# Redesigning a nanobody against a TIGR03067 domain protein

The starting design is a 117-residue nanobody set against a TIGR03067 domain-containing protein from Opitutaceae. Its CDR3 loop makes most of the contacts, with CDR2 and the framework alongside. Every structure and binding effect here is a prediction from computer-built interfaces, and none is measured.

Target sequence: MAAESVNDFEGDWSVVGGRLGGASIPLPETTLSICADAYVVTSETGRDTGKLVWGDADGPLTVDLIGTTGAHAGNTIKAIARVRGDVMQLCYTVDGSARPDGFDVASGTPVVTVRYRRVRANA

Starting nanobody: QVQLQESGGGLVQAGGSLRLSCKASGILLGGSTNTWYRQAPGKERELVALIDREGKIDTVDSVKGRFTISRDNVQNTVYLEMNNLKPEDTAVYYCNAFFPRHFLSYWGQGTQVTVSS

The predicted pose of the binder on its target:
Amino acid sequence: MAAESVNDFEGDWSVVGGRLGGASIPLPETTLSICADAYVVTSETGRDTGKLVWGDADGPLTVDLIGTTGAHAGNTIKAIARVRGDVMQLCYTVDGSARPDGFDVASGTPVVTVRYRRVRANA
Amino acid sequence: QVQLQESGGGLVQAGGSLRLSCKASGILLGGSTNTWYRQAPGKERELVALIDREGKIDTVDSVKGRFTISRDNVQNTVYLEMNNLKPEDTAVYYCNAFFPRHFLSYWGQGTQVTVSS
């Protein structure tokens, strides 16, 4: 049932939680917007933009987040991602240099998992 | 230009104590998750302790009860108080400030801790 199409990631996603090295950490309120091969992170203080490069390897769906504007500009985060219902998870190492093996983060590792909930447009 | 500067490392006998400091410029540490990591020769870098932007602390089991992380937002500095040091604690210790909104973290250059038996 866990089919992961790039189309499943389209839309707006609000941060609901995060973990670092197995410990829960609070995250600032942000929206991650995904449209085609682009992303925008929006918060009270502004916008960061970038590009997405989706991969397909044995195992979880991979994605590179390549910053174009904002503080992350010029940097690449090598991540894995999945969508389950209205929840998206994004998982990456804190320096972005390696992809995690999966979404269950072992204690003591420098791995971040962020959970997002899909934002519905107000009709 | 963000800089994190560790200090307070050195050579200490087993059972001794050290206090590491990580002073930041160009960012406010209180707005980030702050973490101490360590890396022994031939080993992977491992998380030691974190303090999140709400001040909640988490410490790995191998150093729980011996190491304490804290943050002084006025001095813009994160500390690692290390007590009852063991030779196994010998490593380079790095501080990190992580801002998930920006998919960014910043690292210090590291400070060496050597615990002699």
């Amino acid at each position: 049932m866990a089919a992961e199409s790039v189309n499943d990631f389209e839309g707006d996603w609000s941060v609901v939680g995060g973990r670092l090295g197995g410990a829960s950490i609070p995250l600032p309120e942000t929206t991650l917007s995904i449209c085609a091969d682009a992303y925008v992170v929006t918060s009270e203080t502004g916008r960061d933009t970038g590009k997405l490069v989706w991969g397909d390897a044995d195992g979880p769906l991979t994605v590179d987040l390549i910053g174009t504007t904002g503080a992350h500009a010029g940097n690449t985060i090598k991540a894995i991602a999945r969508v389950r219902g209205d929840v998206m998870q994004l998982c990456y190492t804190v320096d972005g240099s390696a992809r995690p093996d999966g979404f269950d983060v072992a204690s003591g590792t420098p791995v971040v998992t962020v959970r997002y909930r899909r934002v519905r447009a107000n009709a | 230009q963000v800089q994190l500067q560790e200090s307070g490392g050195g050579l200490v006998q087993a059972g001794g104590s050290l206090r590491l400091s990580c002073k930041a410029s160009g960012i406010l540490l209180g707005g980030s998750t702050n973490t101490w990591y360590r890396q022994a020769p031939g080993k992977e870098r491992e998380l030691v302790a974190l303090i999140d932007r709400e001040g909640k602390i988490d410490t790995v089991d191998s150093v729980k009860g011996r190491f304490t992380i804290s943050r002084d937002n006025v001095q813009n500095t994160v500390y690692l108080e290390m007590n009852n040091l063991k030779p196994e604690d010998t490593a380079v210790y790095y501080c990190n400030a992580f801002f998930p909104r920006h998919f960014l973290s910043y690292w210090g250059q590291g400070t060496q801790v050597t615990v002699s038996s």

Numbering runs sequentially along each chain rather than following an antibody scheme, and all replacements are in the nanobody. Its Phe103 sits in a largely hydrophobic pocket that includes the target's Tyr39, Leu65, Ile77 and Tyr92. Nearby, its Arg101 and His102 reach the target's Asp48, while CDR2 lies along the target's Ala23 to Pro28.

## Round 1: Arg53 to Ile and Phe98 to Leu

This variant is predicted to bind the target better. In CDR2, Arg53 meets only the target's Pro28, whereas Ile spans Pro26, Leu27 and Pro28, a nonpolar stretch suited to a hydrocarbon side chain. In CDR3, the smaller Leu98 gives up the target's Ile25, Tyr92 and Val94, keeps Val112 and picks up Leu20. Either replacement could account for the gain, and both carry forward.

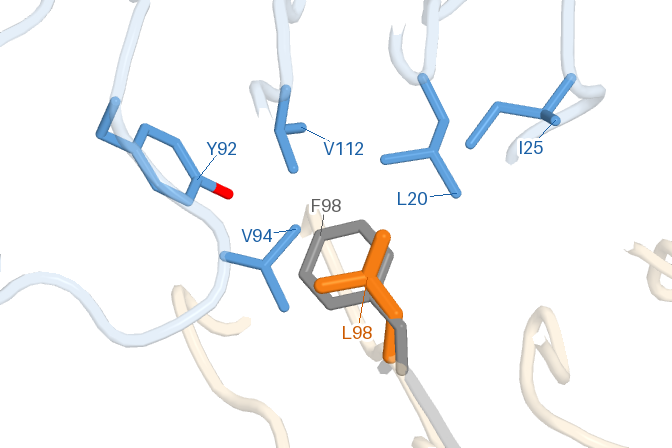
Phe98 to Leu near the target's Leu20, Ile25 and Val112, with the old side chain gray, the new one orange and target residues blue. The close-ups each come from a single predicted structure, whose polar contacts are dashed; only those that persist from model to model count as bonds in the text.

## Round 2: Arg101 to Lys and Phe103 to Arg

With these replacements, the nanobody is expected to bind far less readily. No reliable bound arrangement emerges, so the new contacts are unknown. Lys101 keeps its charge, but Arg103 would bring one into the hydrophobic pocket, a plausible though unisolated cause. Both are discarded.

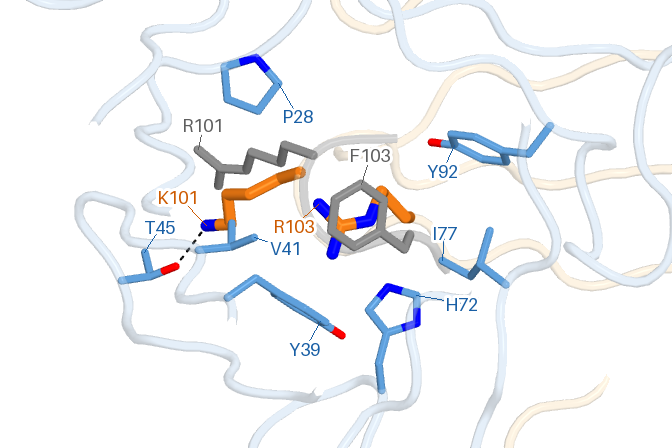
Arg101 to Lys and Phe103 to Arg, with the target's Pro28, Tyr39, Ile77 and Tyr92.

## Round 3: Ser32 to Ala

The prediction is essentially no change in binding. This CDR1 position has no lasting contact with the target as either residue, so the hydroxyl appears to contribute little. Ser32 stays.

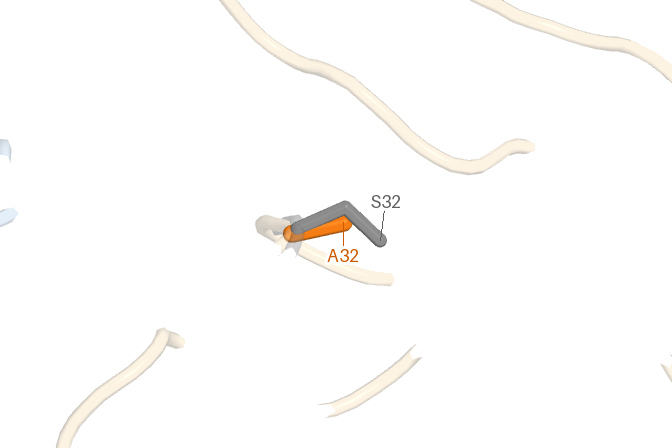
Ser32 to Ala, with no target residue close enough to draw.

## Round 4: Pro100 to Val

Against the best design so far, this variant ranks higher for predicted binding. Pro100 in CDR3 touches the target's Leu27 and Val112 and makes a backbone hydrogen bond to Tyr92. Val keeps the Leu27 contact and trades the others for Val114, while the nanobody's Arg101 gains a hydrogen bond to the target's Thr45. Val suits these aliphatic neighbors, and removing proline's ring may let the loop settle differently. It carries forward.

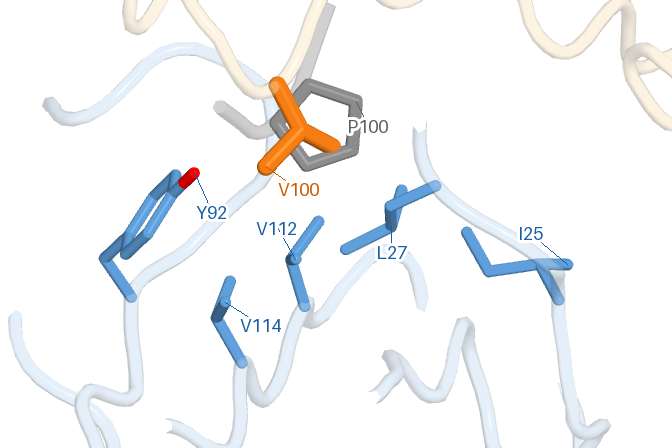
Pro100 to Val beside the target's Leu27, Val112 and Val114.

## Round 5: Val100 to Gly, His102 to Arg, Phe103 to Val and Ser105 to Asn

Together, these greatly weaken the modelled association, and the complex has no dependable geometry. The original residues touch the target's Leu27, hydrogen-bond to Asp48, fill the pocket and bond to the Val94 backbone, respectively. With so much of CDR3 altered, no single cause can be identified. None is kept.

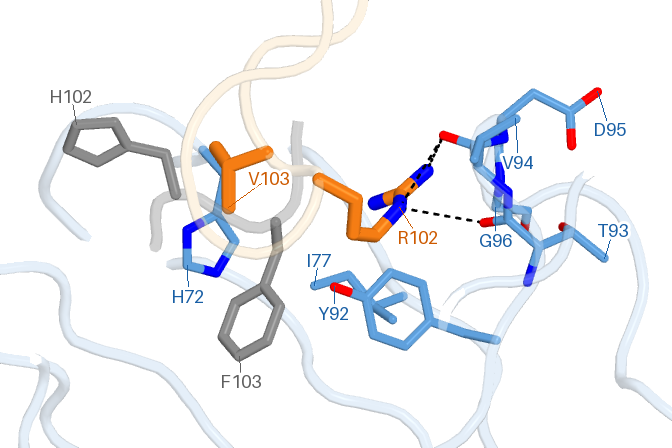
His102 to Arg and Phe103 to Val near the target's His72, Ile77 and Tyr92.

## Round 6: Leu104 to Asp

The Asp104 variant is predicted to bind worse. Leu rests against the target's Ala71 and His72, while Asp leaves Ala71 and forms hydrogen bonds to His72 and Asn75. Meanwhile, the nanobody loses the bond from His102 to the target's Asp48 and the one from Phe103's backbone to the target's His72. The new polar contacts apparently do not repay the disruption next door, so Leu104 stays.

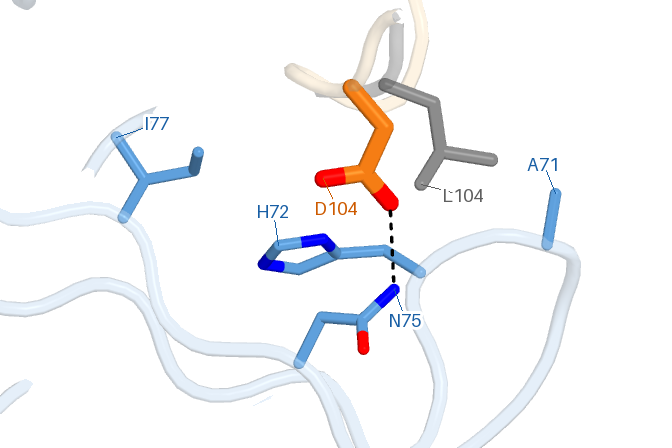
Leu104 to Asp with the target's Ala71, His72 and Asn75.

## Round 7: Leu98 to Lys and His102 to Gly

The nanobody is now expected to bind much less readily, and no trustworthy placement is found. Lys would put a charge beside the target's Leu20 and Val112, and Gly removes the side chain that bonds to its Asp48. Either could be costly, and both are dropped.

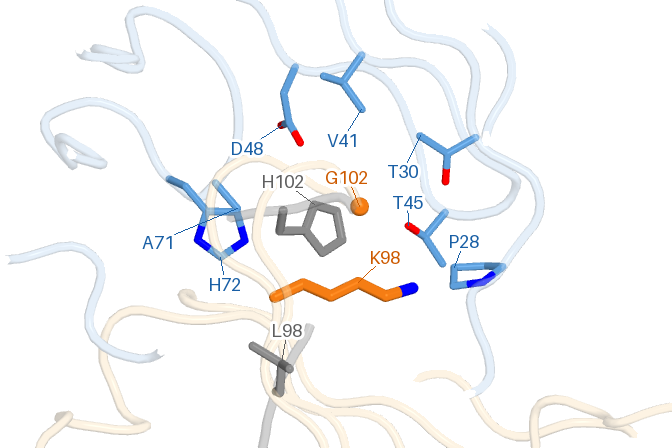
Leu98 to Lys and His102 to Gly, with the target's Thr45, Asp48 and Ala71.

## Round 8: Asp52 to Ser and Phe103 to Gln

This pair gives a far worse predicted binder. Ser52 still touches the target's Pro26, although neighboring Ile53 loses its hold on the target's Pro26 and Leu27. Gln103 retains only the target's Ile77 and Tyr92 from the pocket. A polar amide probably fits that environment poorly, but its effect is not separated from Ser52's. Neither is kept.

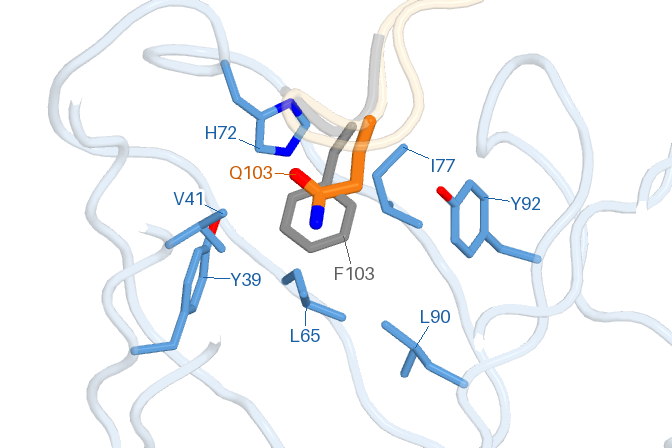
Phe103 to Gln among the target's Tyr39, Leu65, Ile77 and Tyr92.

## Round 9: Leu104 to Tyr

Compared with the best design so far, this variant ranks far lower for predicted binding. Tyr touches the target's His72 but loses Ala71, and the nanobody's Phe103 again loses its backbone bond to the target's His72. Asp104 shares both losses, suggesting that Leu's shape helps seat this part of CDR3. The contacts do not explain why Tyr costs more. Leu104 remains.

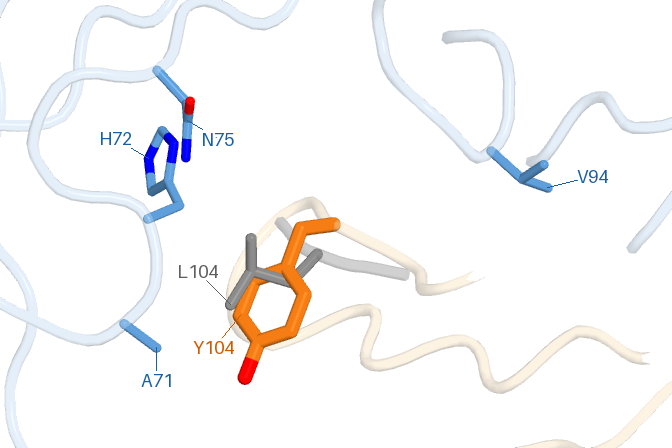
Leu104 to Tyr near the target's Ala71, His72 and Asn75.

## Round 10: Lys56 to Gln, Val100 to Phe, His102 to Thr and Leu104 to Trp

These replacements sharply weaken the computed association. Position 56 stays away from the target. Phe100 spreads onto the target's Val15, Pro28, Thr30 and Tyr116, and Trp104 trades its Ala71 for Asn75 and Ile77. However, Thr102 lacks histidine's hydrogen bond to the target's Asp48, and the nanobody's Leu47 and Leu98 pull off the target's Leu20. The larger rings may gain contacts by displacing others. The set is discarded.

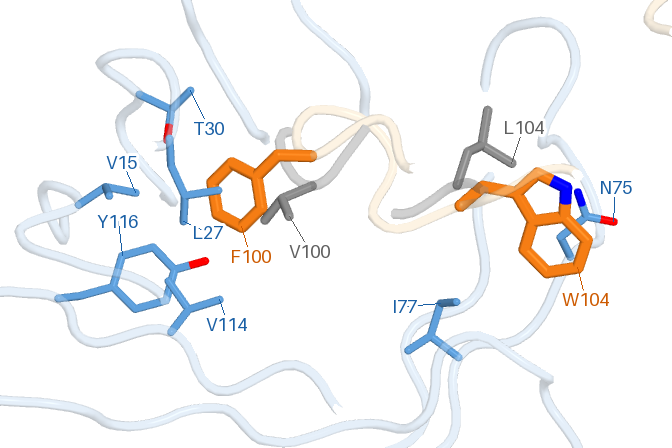
Val100 to Phe and Leu104 to Trp, with the target's Leu27, Asn75, Ile77 and Val114.

## Round 11: Ile57 to Thr, Asp58 to Thr, Arg101 to Glu and Phe103 to Met

This variant is predicted to bind better. In CDR2, position 57 remains off the interface, and Thr58 only grazes the target's Ala23, which Asp touched. Glu101 swaps arginine's hydrogen bond to the target's Thr45 for contacts with Pro28 and Ser43, and the nanobody's His102 now bonds to that threonine.

Met103 reaches less of the pocket than Phe but keeps the target's Tyr39, Leu65, His72 and Ile77. Its flexible, nonpolar chain may suit the space while His102 finds a better position. No replacement can take the credit alone, and all four carry forward.

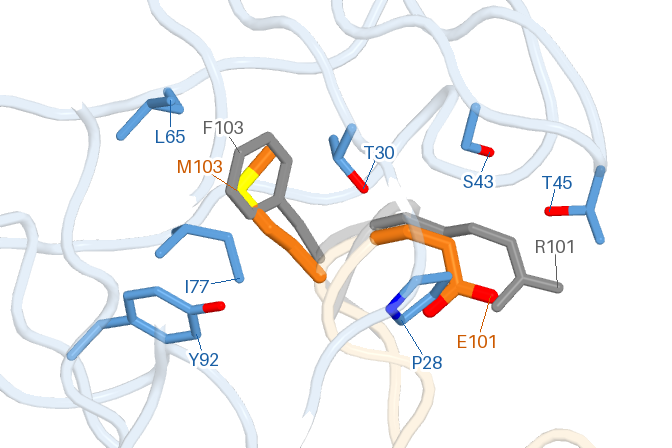
Arg101 to Glu and Phe103 to Met, with the target's Pro28, Ser43, Leu65 and Ile77.

## Round 12: His102 to Leu

With Leu here, the nanobody is expected to bind far less readily. His hydrogen-bonds to the target's Thr45 and Asp48 and leans against Ala71. Leu's side chain cannot form those bonds and merely brushes the target's Asp48 and His72, while neighboring Met103 also loses touch with the target's His72. This site appears to need a polar partner, and His102 stays.

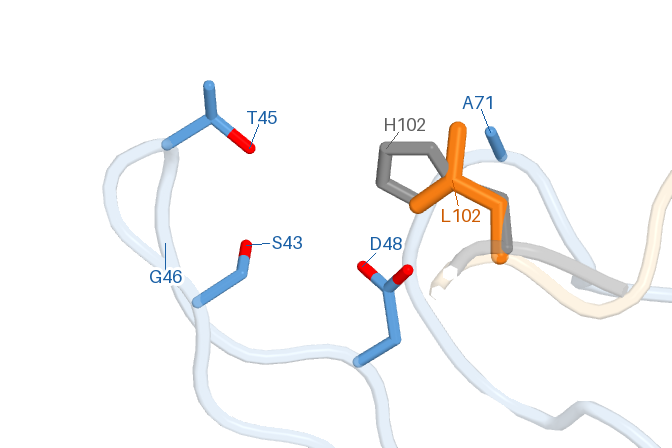
His102 to Leu beside the target's Thr45, Asp48 and Ala71.

## Round 13: Glu54 to Ile

Predicted binding is about the same. Both residues touch the target's Pro26 from CDR2, so this contact seems indifferent to charge. Glu54 is retained.

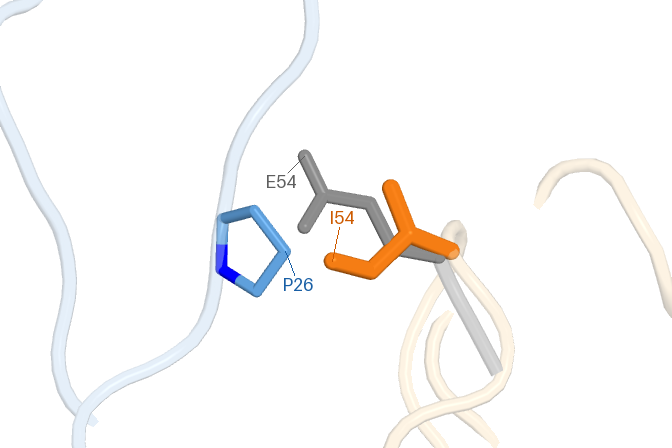
Glu54 to Ile next to the target's Pro26.

## Round 14: Glu54 to Leu and His102 to Tyr

This variant ranks below the best design so far for predicted binding. Leu54 preserves the contact with the target's Pro26. Tyr102 keeps a hydrogen bond to the target's Thr45 and contact with Ala71, but loses Asp48. Partly filling histidine's role may explain why the drop is milder than with Leu102, though two positions change here. Neither replacement is kept.

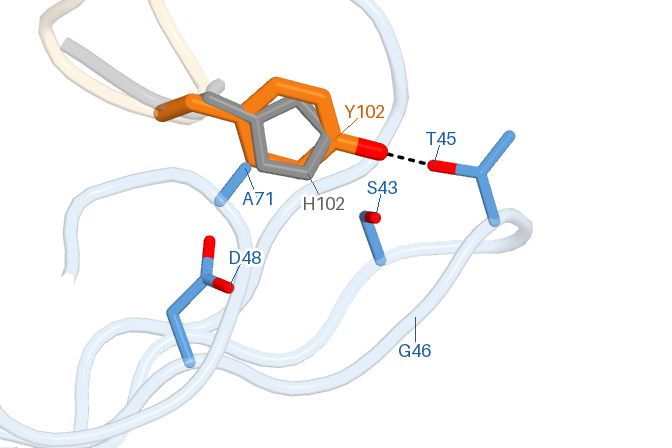
His102 to Tyr near the target's Thr45, Asp48 and Ala71.

## Round 15: Thr35 to Tyr, Glu54 to Ile, Asn96 to Phe and Glu101 to Val

The modelled association becomes much weaker. Tyr35 in CDR1 and Phe96 in CDR3 press against the target's Leu20 and Val94, respectively, which their predecessors only skim. Val101 trades the target's Ser43 for Leu27 and Thr30, and Ile54, neutral on its own, stays by Pro26.

Elsewhere, the nanobody's Thr33, Tyr37 and Leu47 lose the target's Ile25, Pro110 and Leu20, respectively. The added rings may prop the surfaces apart, although Val101 could also contribute. All four are dropped.

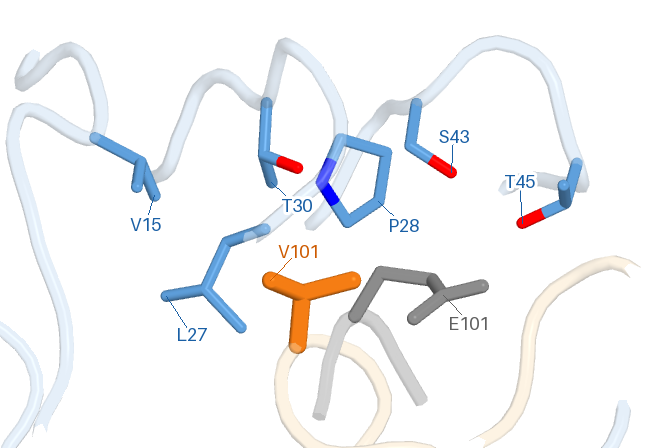
Glu101 to Val with the target's Leu27, Pro28, Thr30 and Ser43.

## Round 16: His102 to Val

The Val102 variant is predicted to bind far worse. Like Leu, Val loses the hydrogen bonds to the target's Thr45 and Asp48, and the adjacent Met103 slips off the target's Tyr39 and His72. The similar result with a smaller side chain points to lost polar contacts more than crowding. His102 remains.

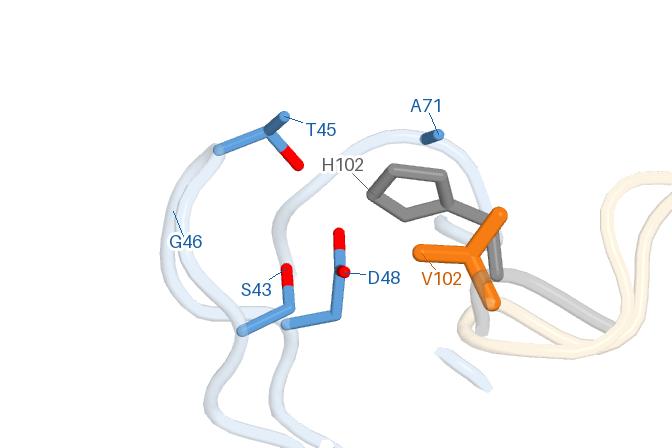
His102 to Val beside the target's Thr45, Asp48 and Ala71.

## Round 17: Gly30 to Ser, Gly31 to Arg, Glu54 to Leu and Lys56 to Gly

The nanobody is expected to bind much as before. Positions 30 and 56 stay clear of the target, Arg31 in CDR1 gains only a glancing touch on its Glu44 and Thr45, and Leu54 still meets its Pro26. These positions seem peripheral, and the replacements are not carried forward.

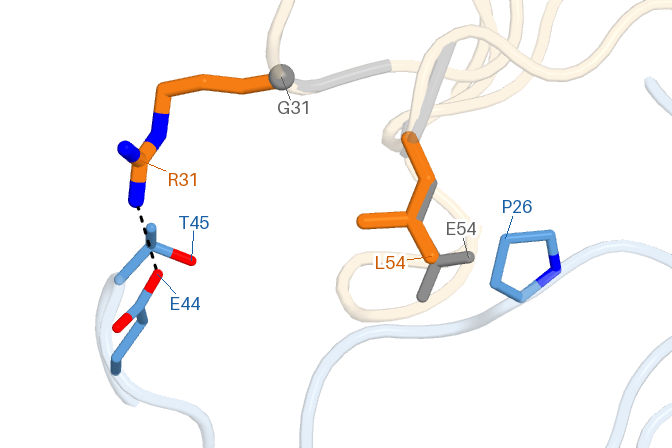
Gly31 to Arg and Glu54 to Leu, with the target's Pro26, Glu44 and Thr45.

## Round 18: Gly30 to Ser and Glu54 to Arg

This pair brings no appreciable change in predicted binding. Position 30 remains out of contact, and Arg54 touches the target's Pro26 just as Glu does, despite the reversed charge. Neither is adopted.

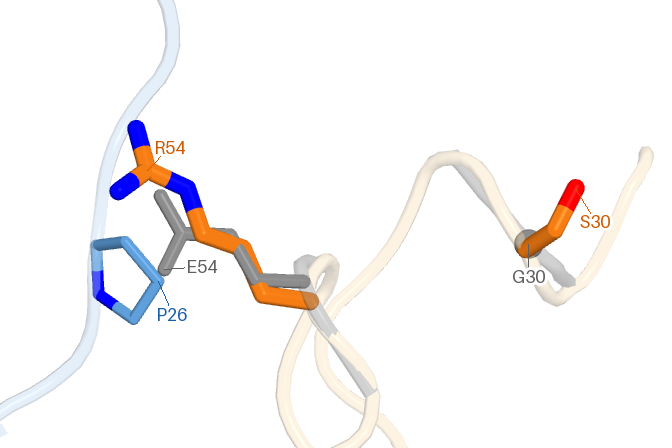
Gly30 to Ser and Glu54 to Arg, with the target's Pro26.

## Round 19: Glu54 to Arg

Alone, Arg54 ranks about level with the best design so far for predicted binding. Acidic, basic and aliphatic side chains all maintain the contact with the target's Pro26, suggesting that it asks for no particular chemistry. Glu54 stays.

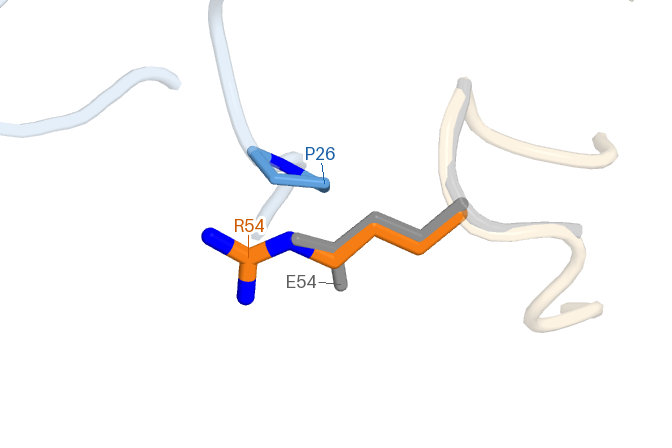
Glu54 to Arg next to the target's Pro26.

## The resulting design

The best design overall comes from round 11 and combines Arg53 to Ile, Ile57 to Thr, Asp58 to Thr, Phe98 to Leu, Pro100 to Val, Arg101 to Glu and Phe103 to Met. It is predicted to bind far better than the starting nanobody, with a confidently modelled interface.

Final nanobody: QVQLQESGGGLVQAGGSLRLSCKASGILLGGSTNTWYRQAPGKERELVALIDIEGKTTTVDSVKGRFTISRDNVQNTVYLEMNNLKPEDTAVYYCNALFVEHMLSYWGQGTQVTVSS

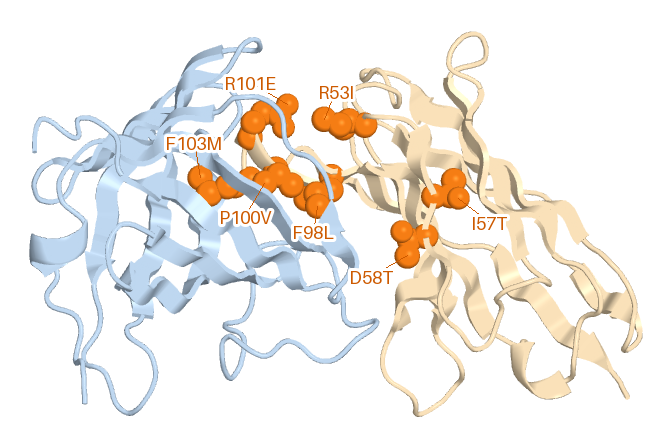
The final complex, with the target pale blue, the nanobody pale orange and side chains that differ from the start as orange spheres.

## What this target wants

The predictions favor a CDR3 that pairs a polar anchor with moderately sized hydrophobic residues. The clearest preference is His102, bonded to the target's Thr45 and Asp48. Beside it, Met or Phe at 103 occupies the pocket around the target's Tyr39, Leu65 and Ile77, and Leu104 rests on the target's Ala71.

The favored design also places Ile53, Leu98 and Val100 along the target's nonpolar Leu20, Pro26 to Pro28 and Val112, with Glu101 by its Ser43. Of these, only Val100 is tested alone. The nanobody's Tyr37, Leu47 and Trp107 provide framework contacts that are never varied, while positions 30 to 32, 54 and 56 tolerate change.

The predictions argue against aliphatic residues at 102 and against Asp or Tyr at 104. Combined replacements also caution against polar or charged side chains at 98 and 103, and against extra aromatic bulk that gains local contacts while loosening the rest of the interface.